The binder covered a surface of a bacterial pentapeptide repeat-containing protein made mostly of loops, where tryptophans sat beside glycines and asparagines. At one end, a short helix added a tyrosine and several charged side chains.

Target sequence: MSEPMDKQQIETILDLHRKWLYDEPGGERANLRGANLWGANLEGANLRDANLRGANLRGANLWGANLEGANLEGANLRGANLWGANLEGANLEGANLRGANLW

Starting design, a 94-residue minibinder: DDDDDEKKKKRNKLEIAEYSKMARRVIPKLYEHFAAAKTKEEKQAVLNNAIHFHVFFSKIADKFEDADAGDELQKYKKEITEAVAKLRAALAKA

A model of the two together, with the target as the first chain:
Amino acid sequence: MSEPMDKQQIETILDLHRKWLYDEPGGERANLRGANLWGANLEGANLRDANLRGANLRGANLWGANLEGANLEGANLRGANLWGANLEGANLEGANLRGANLW
Amino acid sequence: DDDDDEKKKKRNKLEIAEYSKMARRVIPKLYEHFAAAKTKEEKQAVLNNAIHFHVFFSKIADKFEDADAGDELQKYKKEITEAVAKLRAALAKA
């Protein structure tokens, strides 16, 4: 049983992803494939085009997050808060959205 | 240092644009979902989301208050304040 990612690990990934989105040096597209993000606070995060395939996002706070074009295939979003999130073009194939707050 | 200032200005503009898109997405949804809600509990949940949005967005607007384009976020902050007030008043009459 892996531990959920801590806040510093998440912030580091999001900082690199932001650089990637802005075409800044040292940027790196977020690769959170299979990541344990149980209960993570991702409120307002810009995860556009991020790889979240198979990620454990159970109970995560994704309020207002930008997930446009993100790969969420097979992700566990059970009980996640997705209120106000942008899911346009996101791949949600096989994702578990049971109990997620979409509104 | 002028190079650092220019990079900061560019980053600020991009972040302000991202938060502006968020406001343009969320503000209409507040009104749409409040109108569609069928129970007082559902309307209260929309109001709670509007209040949460106001708190979240106010922190962002304040972060960029000194930026060249920061007035745009202050405009949306005002719109969110108005939305909270309107929804609160409408719920009180329900």

All structures and binding effects described here were computed, not measured. Each step altered the template, meaning the best binder so far. The binder's first helix ran from target Tyr22 to Trp103, while its second lay against target Glu43 and Trp63.

The first step changed valine 26 to methionine, and predicted affinity rose sharply. In the first helix, valine had touched only target Trp83, whereas methionine also reached Trp63, Gly64 and Gly84. Glycines leave room beside bulky rings, and the longer, flexible side chain probably filled that space. This design became the template.

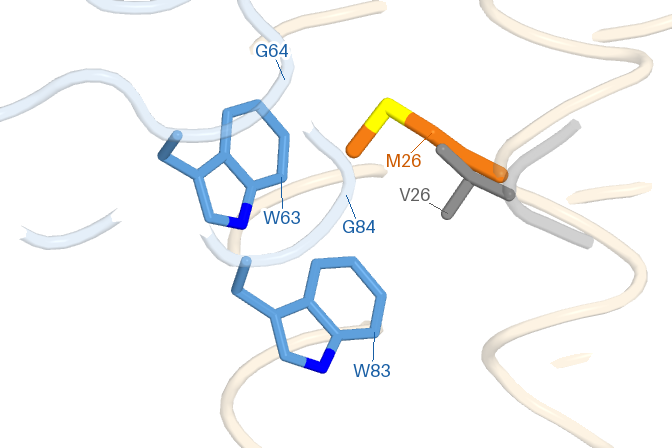
Valine 26 to methionine near target Trp63, Gly64, Trp83 and Gly84, with the old side chain gray, the new one orange and target residues blue. In every panel, a dashed line is a polar contact in that particular model; the description keeps to bonds found in a majority of the models.

Replacing histidine 33 with lysine left the predicted affinity about level. Histidine had rested against target Trp83 and Trp103 and hydrogen-bonded to Trp83. Lysine kept only Trp103 but bonded to its backbone, perhaps an even trade. The template kept histidine.

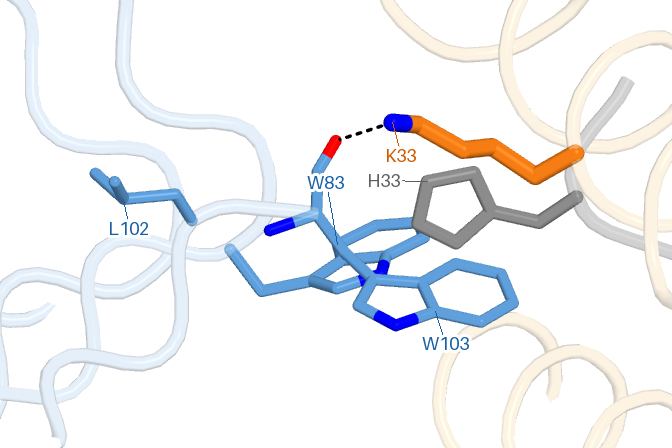
Histidine 33 to lysine, with target Trp83, Leu102 and Trp103.

Lysine 29 to phenylalanine scored about the same as the template. The ring kept lysine's contact with target Trp83 and added Gly84, but binder Met26 lost Gly84 and His33 lost its bond to Trp83. Gains and losses may have cancelled, and lysine stayed.

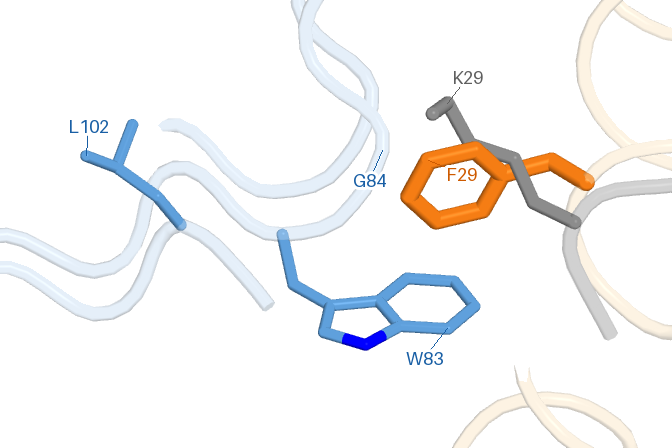
Lysine 29 to phenylalanine, with target Trp83, Gly84 and Leu102.

With arginine 25 changed to lysine, the design was less likely to bind, by the model. Arginine had hydrogen-bonded to the backbones of target Gly64 and Gly84. Lysine stayed against Asn86 and formed a salt bridge with Glu88, but lost those bonds. Arginine's broad guanidinium group could span neighboring loops, which seemed to matter more than charge alone.

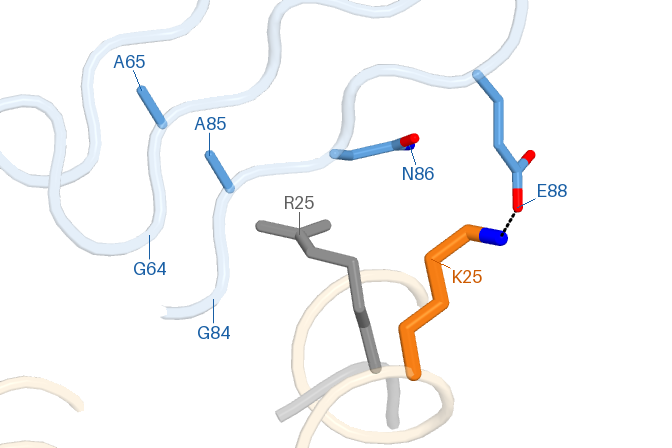
Arginine 25 to lysine, with target Gly64, Ala65, Gly84, Ala85, Asn86 and Glu88.

The next step paired leucine 14 to lysine with methionine 26 to valine, and scored far below the template. Lysine stayed against target Tyr22 and added a bond to its backbone, while valine gave up Trp63, Gly64 and Gly84. Undoing the first step probably contributed, though the pair could not show each replacement's share.

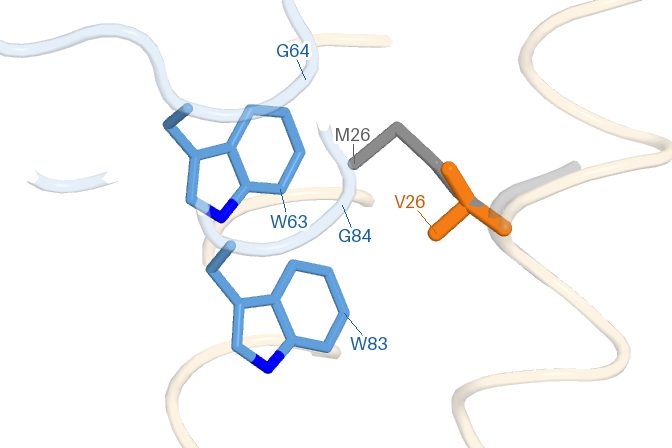
Methionine 26 to valine, with target Trp63, Gly64, Trp83 and Gly84.

Lysine 10 to arginine together with phenylalanine 56 to tyrosine had a positive predicted effect. Lysine had made no lasting contact, but arginine hydrogen-bonded to the backbone of target Tyr22. On the second helix, tyrosine lay against target Glu43 and Trp63 as phenylalanine had. Binder Ala36 also came to touch target Trp103. Neither replacement could be credited alone, and both entered the template.

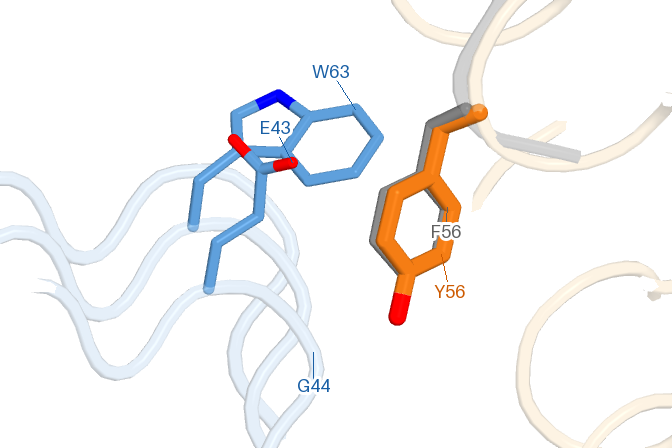
Phenylalanine 56 to tyrosine, with target Glu43, Gly44 and Trp63.

Asparagine 49 to methionine, on the second helix, was predicted to be harmful. Asparagine had touched target Trp83 and hydrogen-bonded to Trp63. Methionine touched both rings but lost the bond, suggesting that a polar partner for tryptophan's ring NH was worth more here than extra nonpolar contact.

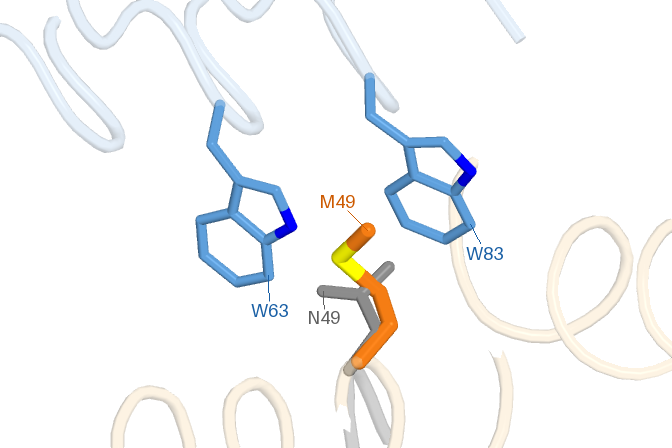
Asparagine 49 to methionine, with target Trp63 and Trp83.

When arginine 10 went to isoleucine and arginine 25 to serine, predicted affinity fell steeply. Neither new residue held any stable contact. The backbone bonds to target Tyr22, Gly64 and Gly84 disappeared, and binder Lys29 and Ala36 lost their tryptophan contacts. Both side chains were probably too short, although their effects were not separated.

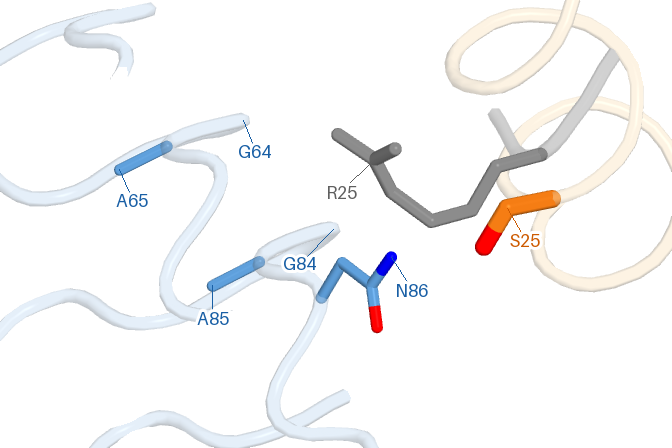
Arginine 25 to serine, with target Gly64, Ala65, Gly84, Ala85 and Asn86.

Leucine 14 to arginine plus leucine 30 to methionine had a strongly negative predicted effect. Arg14 gained a bond to the backbone of target Tyr22 and a salt bridge with Glu24, but binder Arg10 lost its own bond to Tyr22. Met30 only grazed target Trp83, where leucine had sat snugly. Either replacement, or both, could have been responsible.

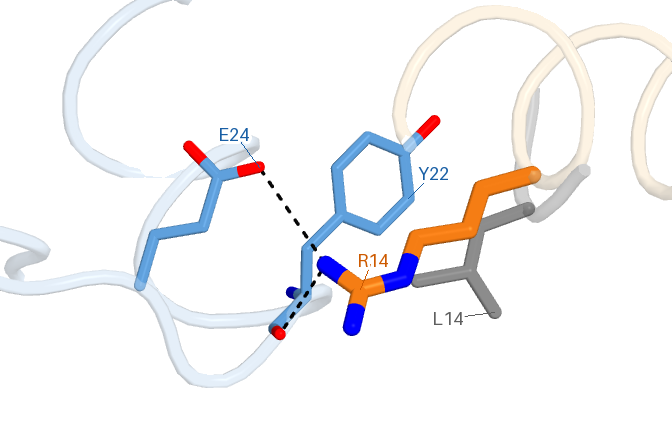
Leucine 14 to arginine, with target Tyr22 and Glu24.

Leucine 14 to lysine, this time alone, scored below the template. Lysine kept leucine's contact with target Tyr22 and bonded to its backbone, while binder Arg10 again lost that bond. The new bond thus seemed merely to displace an existing one, and nonpolar leucine may have been the better neighbor for the ring. All designs with a positive charge here had scored lower.

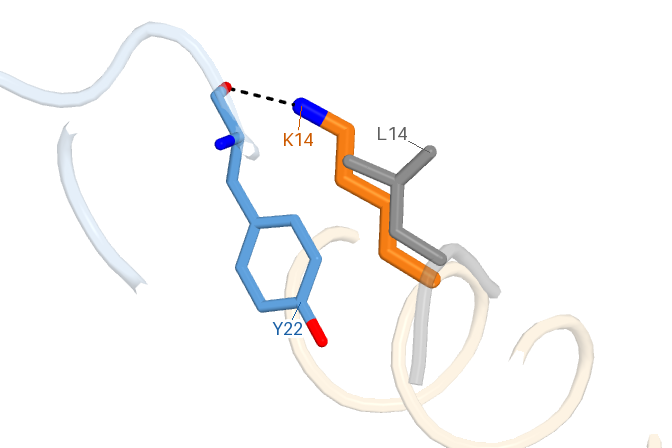
Leucine 14 to lysine, with target Tyr22.

Predicted affinity fell with glutamate 15 to isoleucine. In the template, glutamate had formed a salt bridge with target Arg18 and a hydrogen bond with Tyr22. Isoleucine still touched the tyrosine but could make neither interaction, which likely explained the loss.

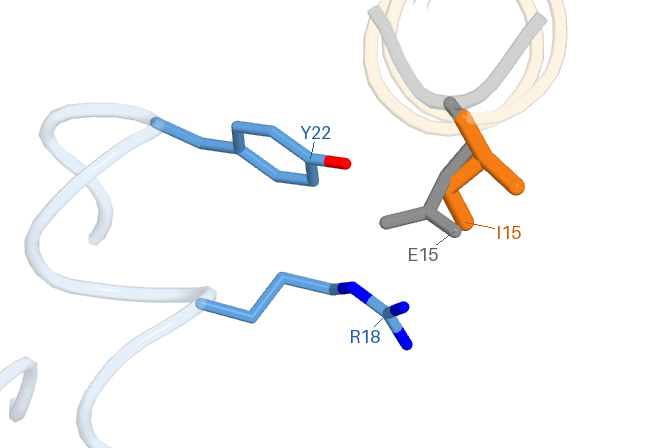
Glutamate 15 to isoleucine, with target Arg18 and Tyr22.

Shortening glutamate 18 to aspartate made the design less likely to bind, by the model. Glutamate had hydrogen-bonded to target Asn66. Aspartate instead bonded to Tyr22 and Asn46 and paired with Arg48, while binder Arg10 lost its backbone bond and Glu15 its salt bridge. The new polar contacts apparently did not repay the disturbance to their neighbors.

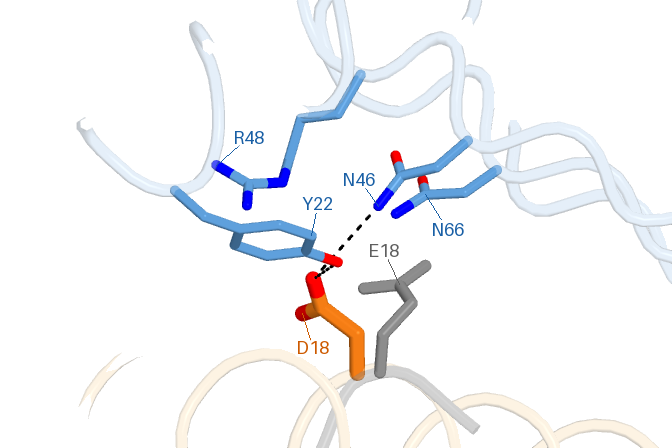
Glutamate 18 to aspartate, with target Tyr22, Asn46, Arg48 and Asn66.

For leucine 30 to glutamate, the predicted effect was negative. Leucine's contact with target Trp83 vanished, and binder Lys29 and Ala36 also came away from the target. As with methionine earlier, the new side chain sat poorly against the ring, suggesting a preference for leucine's branched, nonpolar shape.

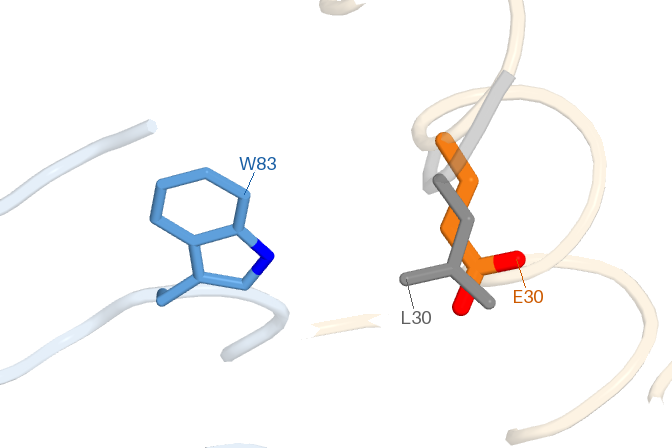
Leucine 30 to glutamate, with target Trp83.

Arginine 10 to phenylalanine was predicted to be harmful. Phenylalanine could not donate the hydrogen bond to the backbone of target Tyr22 and found no lasting contact in exchange. This isolated replacement supported a role for arginine's long, polar reach.

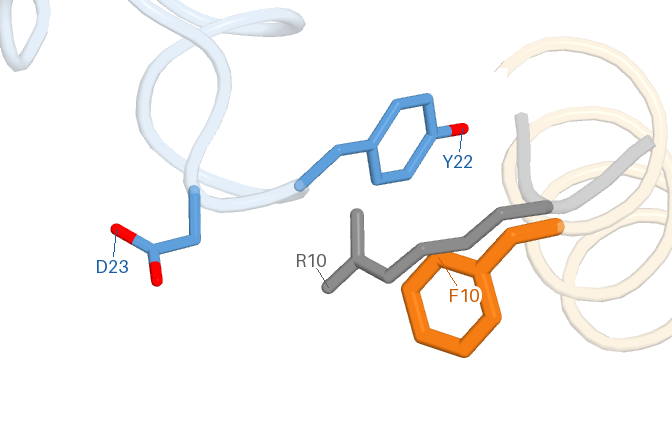
Arginine 10 to phenylalanine, with target Tyr22 and Asp23.

Glutamate 32 to aspartate raised the predicted affinity. Glutamate had only brushed target Trp103, whereas aspartate settled against it. With the charge unchanged, the shorter side chain may simply have fitted better at this edge of the interface. The replacement was carried into the template.

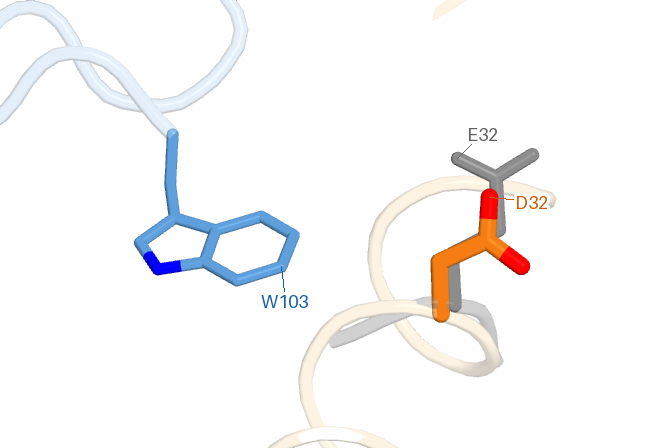
Glutamate 32 to aspartate, with target Trp103.

Phenylalanine 53 to tryptophan scored far below the template. Both rings lay against target Trp63, but with tryptophan on the second helix, binder Arg25 and Met26 lost target Gly64, and Lys29 lost Trp83. The larger ring may have pushed the first helix out of position.

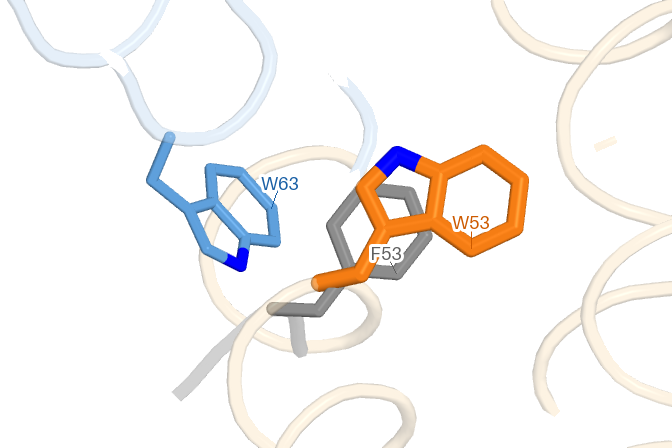
Phenylalanine 53 to tryptophan, with target Trp63.

Arginine 10 to lysine, combined with alanine 36 to arginine, lowered the predicted affinity. Lysine hardly reached target Tyr22 and lost the backbone bond, while Arg36 touched target Trp103 as alanine had. The result fitted the other replacements at position 10, but a cost from Arg36 could not be excluded.

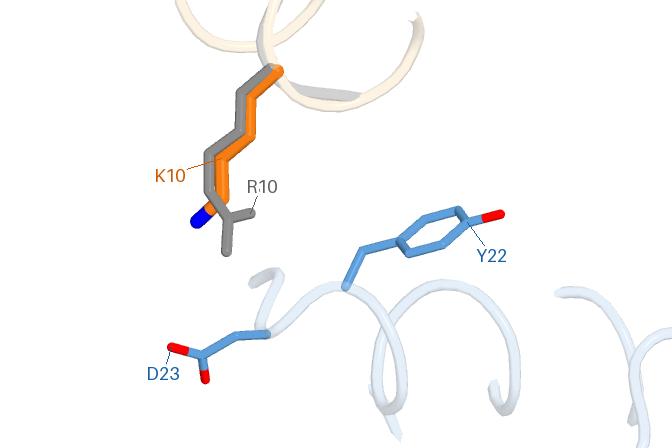
Arginine 10 to lysine, with target Tyr22 and Asp23.

Methionine 22 to leucine made the design much less likely to bind, by the model. Methionine had only skimmed target Gly44 and Gly64. Leucine sat against Gly64, while binder Met26 lost that glycine and Lys29 lost a bond to the backbone of target Trp103. Branching may have crowded Met26, but the contacts did not fully explain so large a drop.

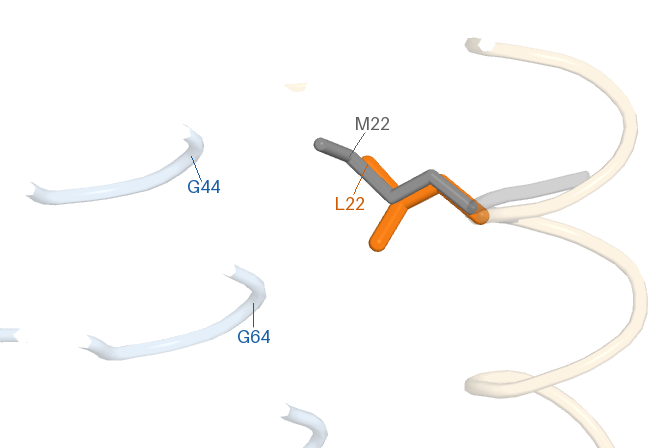
Methionine 22 to leucine, with target Gly44 and Gly64.

The best design overall carried valine 26 to methionine, lysine 10 to arginine, phenylalanine 56 to tyrosine and glutamate 32 to aspartate. It scored far above the start, and its interface was predicted with confidence.

Final sequence: DDDDDEKKKRRNKLEIAEYSKMARRMIPKLYDHFAAAKTKEEKQAVLNNAIHFHVYFSKIADKFEDADAGDELQKYKKEITEAVAKLRAALAKA

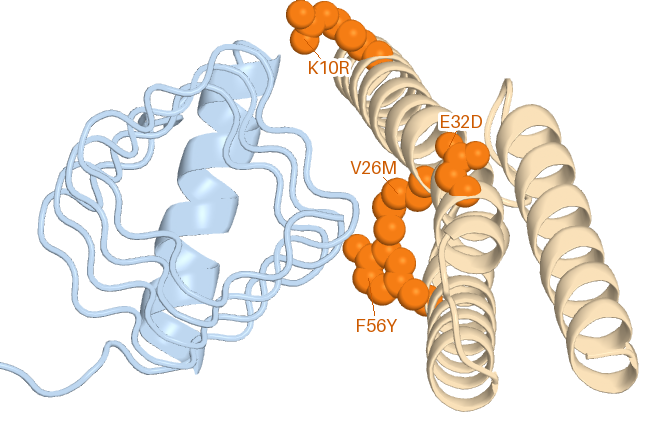
The final complex, with the target pale blue, the binder pale orange and side chains that differ from the start as orange spheres.

The predictions favored a close fit around the target's tryptophans: flexible methionine at binder position 26 between Trp63 and Trp83, leucine at 30 against Trp83, phenylalanine at 53 against Trp63, and short aspartate at 32 beside Trp103. They also favored well-placed polar groups, with arginines at 10 and 25 reaching the target's backbone, asparagine at 49 bonding to Trp63, and glutamates at 15 and 18 meeting Arg18 and Asn66. Leucine suited position 14 and methionine position 22. Positions 29 and 33 each tolerated the alternative tried, and tyrosine at 56 was never tested alone. The changes to avoid, by the model, were added charge at 14 or 30, a larger ring at 53, leucine at 22, and shorter or nonpolar side chains in place of those key polar groups.